# Fitting a helical minibinder to a putative pre-16S rRNA nuclease

A proline sits on a strand of this bacterial target, a putative pre-16S rRNA nuclease, beside helices that display both hydrophobic and polar side chains. A 70-residue minibinder lays two helices across this surface.

Target sequence: MRILGLDFGDRHIGLSLSDPLGITAQPLGQYTLSGEEENKRHFAELVRRYEIKAIVVGIPLRMDGSSGTRAEKTRQFAAWLEKILHLPVHLWDERLTTQQAASIMQEQKVGWKTKKKIEHQISATLILQSYLDSRPSQDHVPQDS

Starting binder sequence: QSARARRRRRRRRRRQLIKYLLDVIDREEKDMAEEEDELDEEDREENRQDQYGLRQVKRTLRQQLEALDQ

Predicted structure:
Amino acid sequence: MRILGLDFGDRHIGLSLSDPLGITAQPLGQYTLSGEEENKRHFAELVRRYEIKAIVVGIPLRMDGSSGTRAEKTRQFAAWLEKILHLPVHLWDERLTTQQAASIMQEQKVGWKTKKKIEHQISATLILQSYLDSRPSQDHVPQDS
Amino acid sequence: QSARARRRRRRRRRRQLIKYLLDVIDREEKDMAEEEDELDEEDREENRQDQYGLRQVKRTLRQQLEALDQ
């Protein structure tokens, strides 16, 4: 079963995807929000293509300009996803993952638009990996190898 | 024992983060190179400067990755 990880933003959403066993996350690119029907179609296609069974959405708690407004928009988006996709959608605290990505990119001299694209994809991957690491193993064999 | 385990986990997470960054940066650099001819001159110059900047980021990240393997 695969899990989709999202870094929600006002215009762009970073995407990540777990392996079929739900152990490791990998970047899956970025989606630019459009009209509601187009957004619905896009996420429905991702769910069908990858046989996604759950979604994790990072919730941007206050840090470096994050506000309660952004967290509320994220909750609304997560509720909308759950409604249209009929899949479990989990909110996941992204403050640590966002800080890690921002710290690395802050040290580098790259244009702000390009940096933002990279940061969204990394954040989505870190959010998902943090979620996967927090879950109890479902294998009958330990995962420490 | 506990402090050593924590250091190993942080080292592993740092290595993993660097690998994710290298992968995403490689894809972005390739996309920027493919888009270059479709841009006007002003945007094309910005695109080239960002490509160069991303190459420098990758060089630094590879050095950090090598340091973690020591």

All structures and binding outcomes described here are computed predictions, with no measured affinities behind them.

In the starting model, binder helix 1 presents L17, Y20, L21, V24, I25, E28 and M32 to the target, while helix 2 contributes D50, L54 and V57. Each new design is made from, and compared with, the working design, meaning the best one so far. Edited positions always belong to the binder.

## Helix 2 and the target loop

Design 1 changes D to H at position 50 and V to L at position 57. D50 hydrogen-bonds to target T114 and the backbone of target G111, while V57 rests against target Q108. The calculation strongly disfavors the pair and cannot place the binder reliably. Loss of the aspartate's hydrogen bonds is a plausible cause, although this design alone cannot separate the edits.

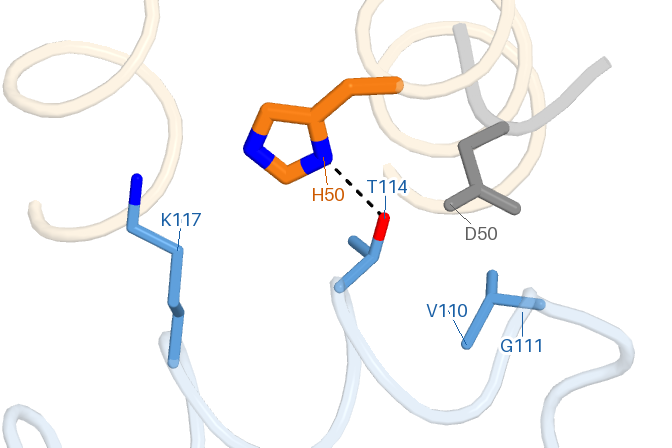
D to H at position 50 near target V110, G111, T114 and K117, with the old side chain gray, the new one orange and target residues blue. Each close-up shows one of several predicted models, with close polar atoms joined by dashes; the text follows the consensus of the predictions, so the two can differ.

Design 2 makes only the edit of D to H at position 50, replacing the same partner of target G111 and T114. It too is strongly disfavored, and its placement is uncertain. Histidine is therefore enough to do the damage, probably because a bulky, mostly neutral ring cannot reproduce the bonds of a compact carboxylate.

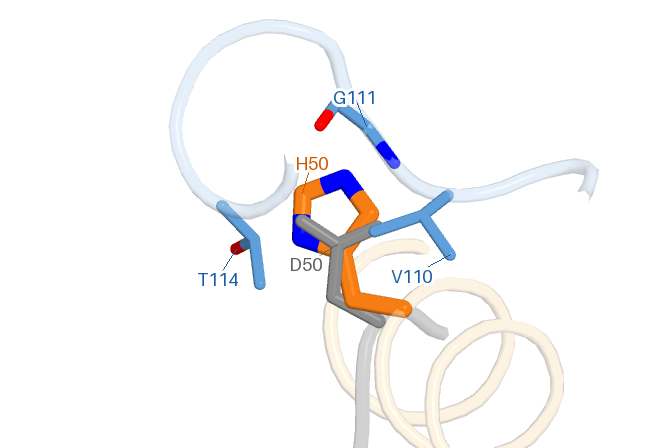
D to H at position 50 beside target V110, G111 and T114.

Design 3 combines E to R at position 28 with D to E at position 50. E28 lies against target K117 and hydrogen-bonds to target Q121, and D50 holds the loop. The result is heavily disfavored, with no dependable binding geometry. Arginine may repel the target lysine, and glutamate may overreach the loop, but neither effect is isolated.

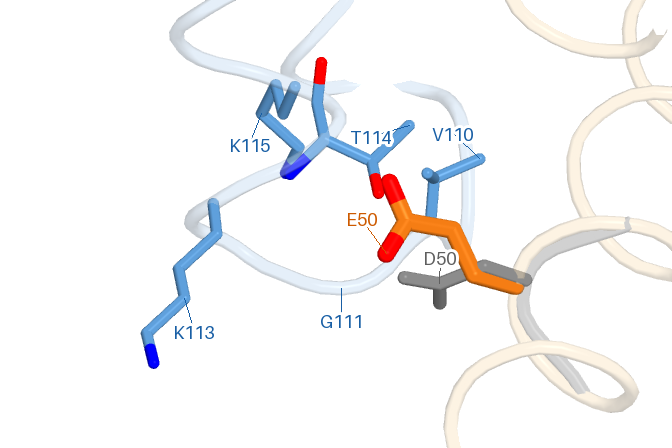
D to E at position 50, with the variant laid onto the earlier pose, near target V110, G111, K113, T114 and K115.

## Along helix 1

Design 4 changes Q to E at position 16, where the glutamine has no persistent contact with the target. The calculation disfavors it by a wide margin and yields no trustworthy complex. The edit adds a negative charge with little change in shape, but the contacts do not explain so large an effect.

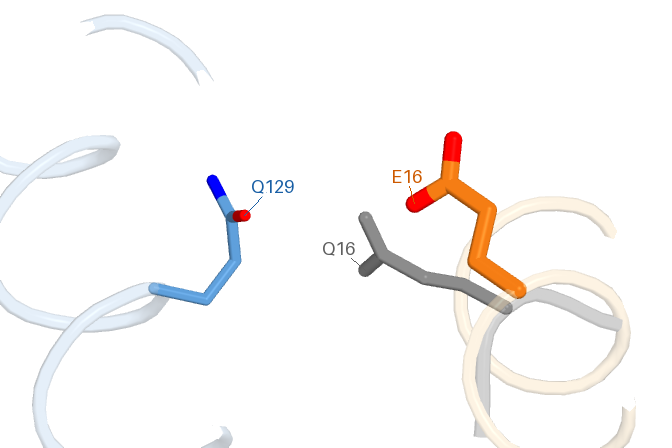
Q to E at position 16 near target Q129, with the variant laid onto the earlier pose.

Design 5 changes I to K at position 25 and M to Q at position 32. I25 touches target I118, and M32 touches target T114. This combination is strongly disfavored, leaving the binder without a settled position. Both edits make a hydrophobic contact more polar, so either could raise the cost of shedding water at the interface.

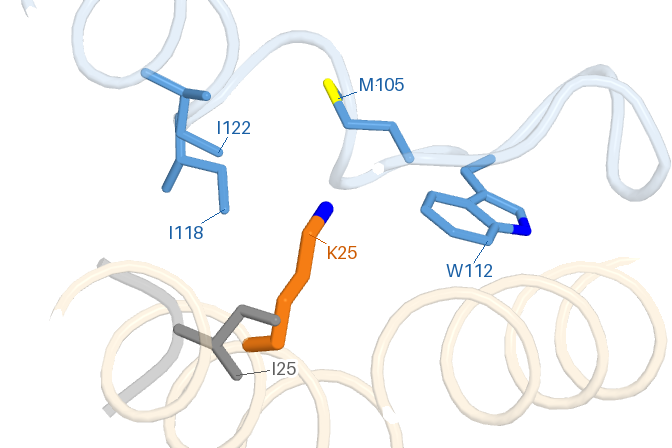
I to K at position 25 among target M105, W112, I118 and I122.

In design 6 the edit is E to Q at position 28, the residue that meets target K117 and bonds to target Q121. The calculation disfavors it, and the arrangement of the complex becomes uncertain. Glutamine has nearly the same shape and can still form hydrogen bonds, which suggests that the negative charge near the lysine matters.

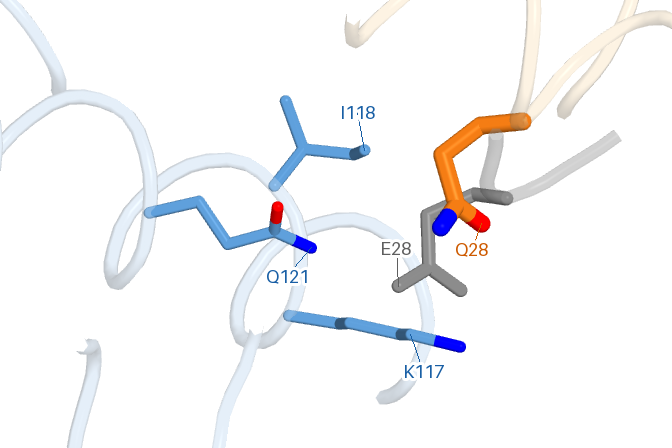
E to Q at position 28 beside target K117, I118 and Q121.

Design 7 changes V to E at position 24 and R to Y at position 27. V24 nestles among target P27, I118, Q121 and I122, whereas binder R27 only grazes target P27, G29 and Q121. The design is strongly disfavored, and no reliable placement emerges. Burying a carboxylate in the valine's largely hydrophobic surroundings is a likely problem, though the tyrosine may contribute.

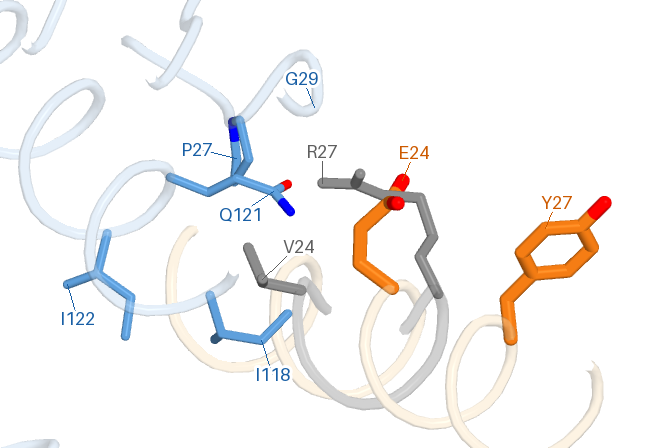
V to E at position 24 and R to Y at position 27, with target P27, G29, I118, Q121 and I122.

Design 8 introduces R to W at position 14 and Q to L at position 16. R14 only brushes target I104, and Q16 has no regular partner. The calculation disfavors this design. W14 now meets target Q100 and L126, and L16 meets target T24, but the binder shifts. Binder Y20 gains contact with target Q26, while binder V24 and L54 lose target I118 and V110, respectively. New contacts at one end seem to come at the expense of the fit elsewhere.

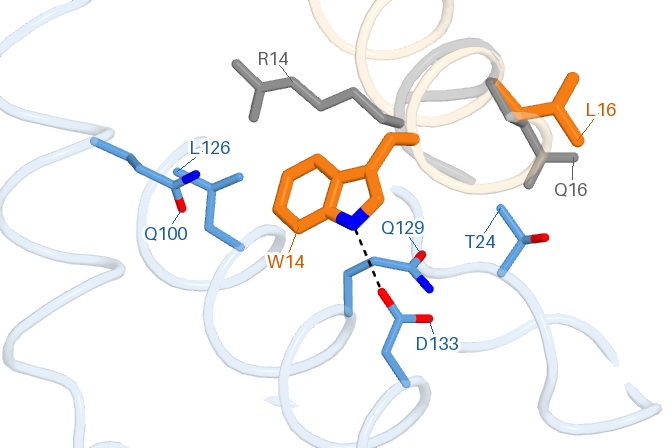
R to W at position 14 and Q to L at position 16, with the old binder laid onto the new pose, near target T24, Q100, L126, Q129 and D133.

Design 9 changes M to F at position 32, where methionine leans on target T114. The edit is strongly disfavored, and the model gives no clear docking arrangement. Both residues are hydrophobic, so shape is the likelier issue: a flexible chain may fit where a rigid ring cannot.

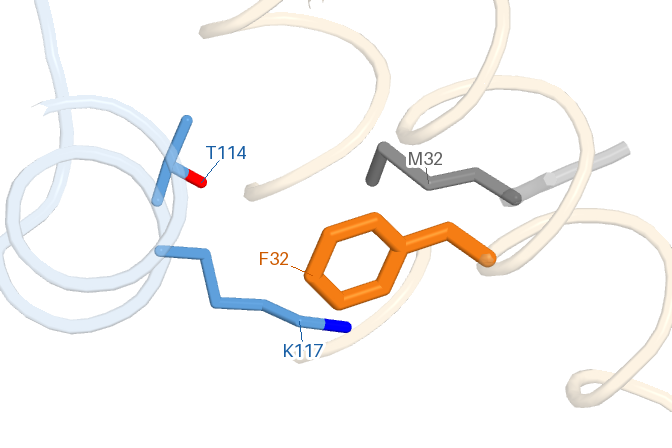
M to F at position 32 beside target T114 and K117.

## The target helices around M105 and Q121

Design 10 pairs R to M at position 14 with V to F at position 57. R14 makes glancing contact with target I104, and V57 touches target Q108. The calculation favors the pair, and this becomes the working design, with both edits carried forward. M14 has no lasting target contact, but F57 reaches target I104 and M105 as well as Q108. The larger ring probably covers hydrophobic surface that valine cannot reach.

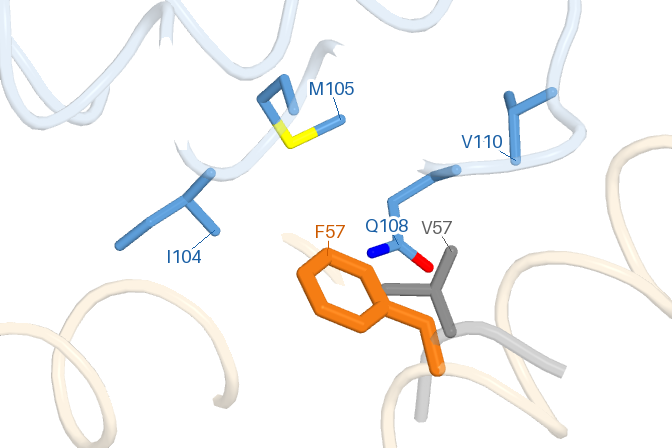
V to F at position 57 with target I104, M105, Q108 and V110.

Design 11 changes Y to E at position 20 and E to W at position 28. Y20 lies over target T125 and L126 and hydrogen-bonds to target Q129, while E28 engages target K117 and Q121. The outcome is strongly disfavored, with the binder's position left unresolved. One edit replaces an aromatic contact with a charge and the other does the reverse, so either or both may mismatch the surface.

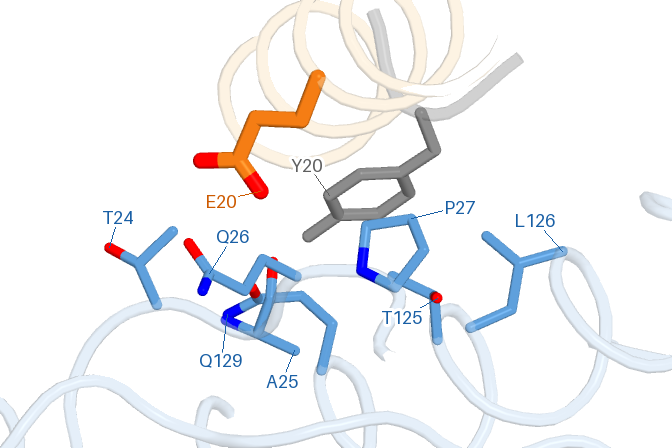
Y to E at position 20 near target A25, P27, T125, L126 and Q129.

Design 12 changes F to V at position 57, removing the ring that contacts target I104, M105 and Q108 while keeping binder M14. The calculation disfavors this reversal. Valine again reaches only target Q108. Binder E28 gains a salt bridge to target K117, and binder R27 loses its hydrogen bond to the backbone of target P27. Because only position 57 differs, the comparison shows that phenylalanine itself contributes to the predicted gain in design 10.

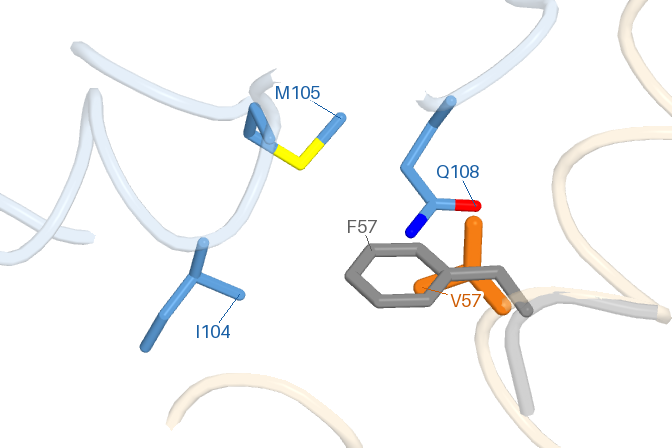
F to V at position 57 beside target I104, M105 and Q108.

## Around the target's P27

Design 13 changes D to P at position 23, where the aspartate touches target P27. The edit is disfavored by the calculation. Binder P23 makes no sustained contact. Binder Y20 trades its contacts with target L126 and Q129 for packing against A25 and P27, and binder V24 loses target I118, although E28 gains the salt bridge to target K117. Proline lacks a backbone amide hydrogen and may distort the helix enough to move its neighbors.

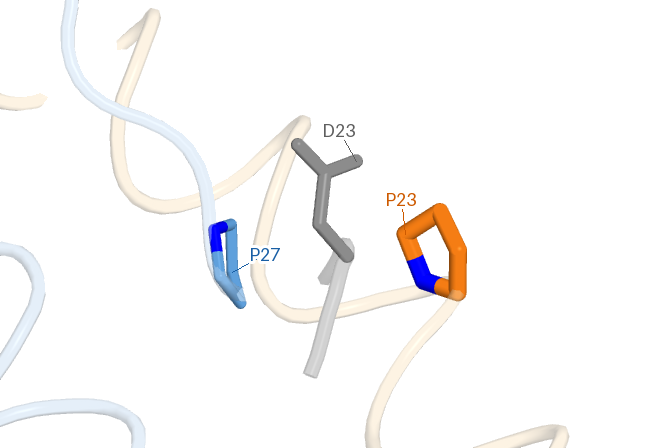
D to P at position 23 next to target P27.

Design 14 changes R to L at position 12 and R to M at position 27. R12 has no stable target partner, while R27 bonds to the backbone of target P27 and touches target L28. The calculation is essentially indifferent, so the working design stays. L12 remains unengaged, M27 lies against target P27 and L28, and binder E28 loses its bond to target Q121. Nonpolar contact may roughly offset the lost hydrogen bonds.

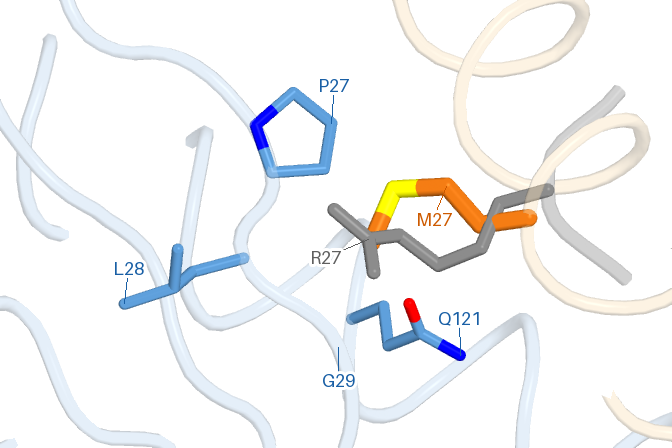
R to M at position 27 with target P27, L28, G29 and Q121.

Design 15 changes Y to W at position 20. The tyrosine contacts target T125 and L126 and hydrogen-bonds to target Q129. The calculation strongly favors this edit, which joins M14 and F57 in the working design. W20 spreads across target P27, T125, L126 and Q129 and hydrogen-bonds to the backbone of target A25. The indole seems well suited to spanning strand and helix, offering both a broad face and an NH donor. Nearby, binder R27 moves its hydrogen bond from target P27 to Q121, binder E28 forms a salt bridge with target K117, and binder V24 loses target I122.

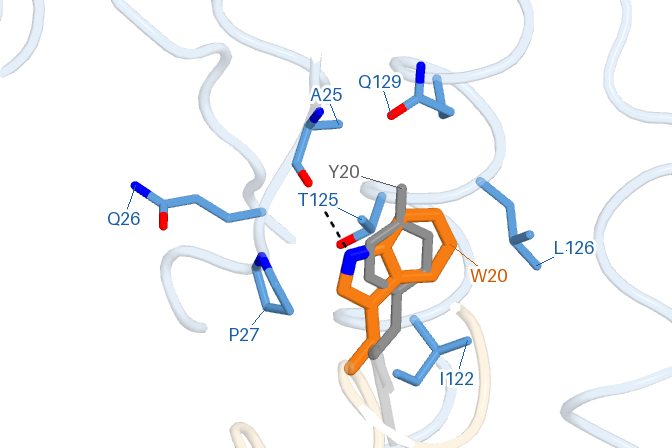
Y to W at position 20 among target A25, Q26, P27, I122, T125, L126 and Q129.

## The target helix from K117 to I122

Design 16 changes E to I at position 28, where glutamate now has both the salt bridge to target K117 and the hydrogen bond to target Q121. It is strongly disfavored. I28 sits against target K117 and I118 but can make neither polar interaction, and binder R27 switches its bond from target Q121 back to P27. Together with design 6, this suggests that the position needs a negative charge, for which hydrophobic contact is a poor substitute.

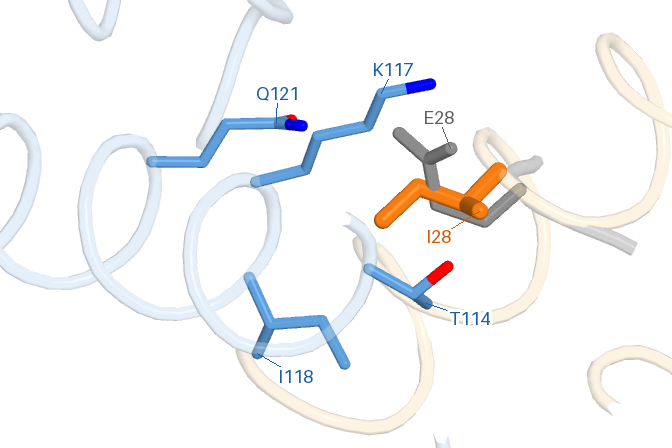
E to I at position 28 near target T114, K117, I118 and Q121.

Design 17 changes R to N at position 9 and L to E at position 21. R9 makes no consistent target contact, whereas L21 lies against target I104 and I122. The calculation heavily disfavors the pair. N9 remains unengaged, and E21 touches the same isoleucines as the leucine. An unpaired charge between hydrophobic side chains is the likely cost, though the edits are not tested separately.

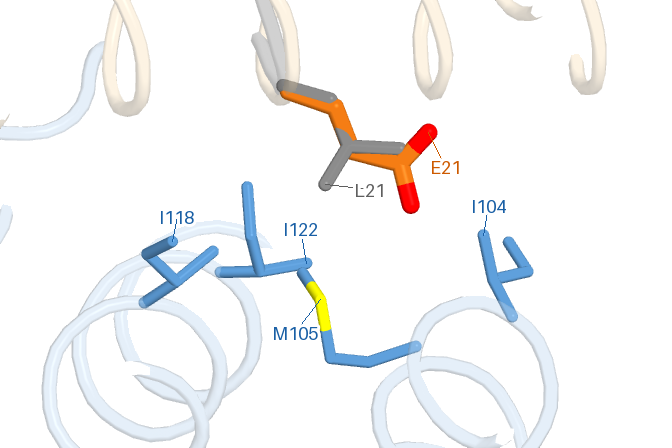
L to E at position 21 among target I104, M105, I118 and I122.

Design 18 combines E to I at position 28 with E to F at position 36. E28 bonds to target K117 and Q121, and E36 has no regular target partner. This design is also strongly disfavored. I28 again meets target K117 and I118, while F36 finds no lasting contact. Binder V24 regains target I122, but binder R27 loses its bond to target Q121 and binder D50 loses touch with target V110. As design 16 indicates, removing E28 could account for the result by itself.

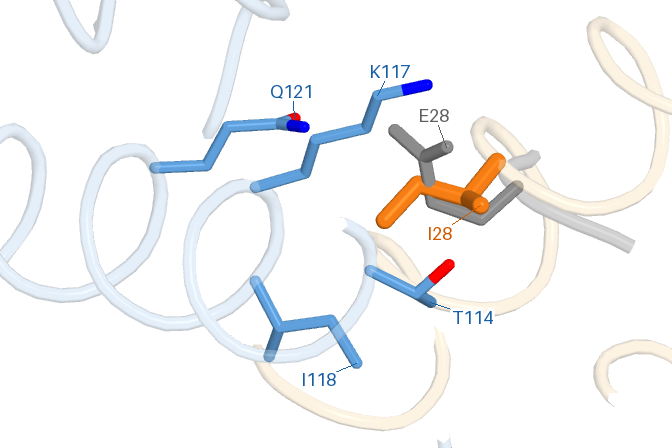
E to I at position 28, shown with target T114, K117, I118 and Q121.

Design 19 changes V to I at position 24 and E to I at position 28. V24 contacts target P27, I118 and Q121, next to the bonds from E28 to target K117 and Q121. The calculation disfavors the combination by a large margin. I24 keeps the valine's partners and adds target I122, while I28 touches only target I118. The extra packing apparently cannot repay the lost polar interactions, and the effect of I24 alone remains unknown.

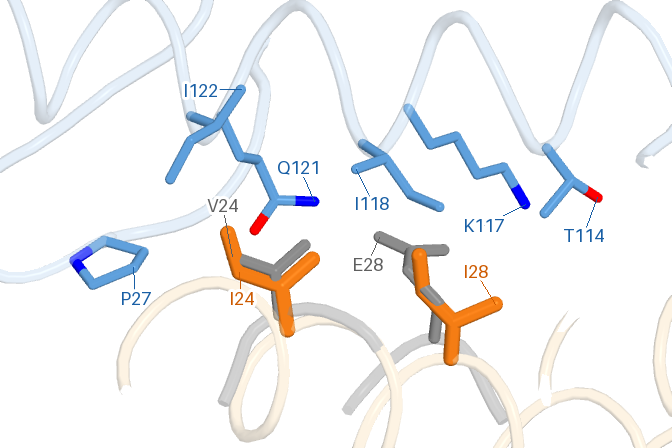
V to I at position 24 and E to I at position 28, with target P27, T114, K117, I118, Q121 and I122.

## The whole interface

Design 15 is the best overall, carrying R to M at position 14, Y to W at position 20 and V to F at position 57. The calculation strongly favors it over the starting design and predicts its interface with confidence.

Final binder sequence: QSARARRRRRRRRMRQLIKWLLDVIDREEKDMAEEEDELDEEDREENRQDQYGLRQFKRTLRQQLEALDQ

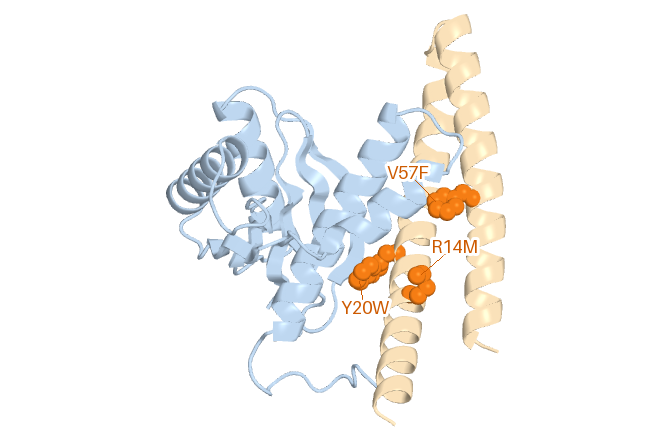
The final complex, with the target pale blue, the binder pale orange and side chains that differ from the start as orange spheres.

The predictions favor large aromatic side chains at specific binder positions: tryptophan at 20, between target P27 and the helix bearing T125 and L126, and phenylalanine at 57, against target M105 and Q108. Binder L17, L21, V24 and L54 supply the aliphatic contacts around them. The preferred polar anchors are acidic, with E28 facing target K117 and Q121, and D50 bonding to target G111 and T114. At position 32, flexible methionine is preferred to phenylalanine. Position 27 appears to accept arginine or methionine, and M14 has no demonstrated benefit of its own.

The same predictions argue against replacing either acidic anchor, putting proline at position 23 or placing glutamate at position 16. Less directly, because the evidence comes from paired edits, they discourage charges at positions 20, 21, 24 and 25, and added bulk at positions 14 and 16 that shifts the binder. The binder they favor covers more of the target's hydrophobic surface while keeping its polar anchors in place.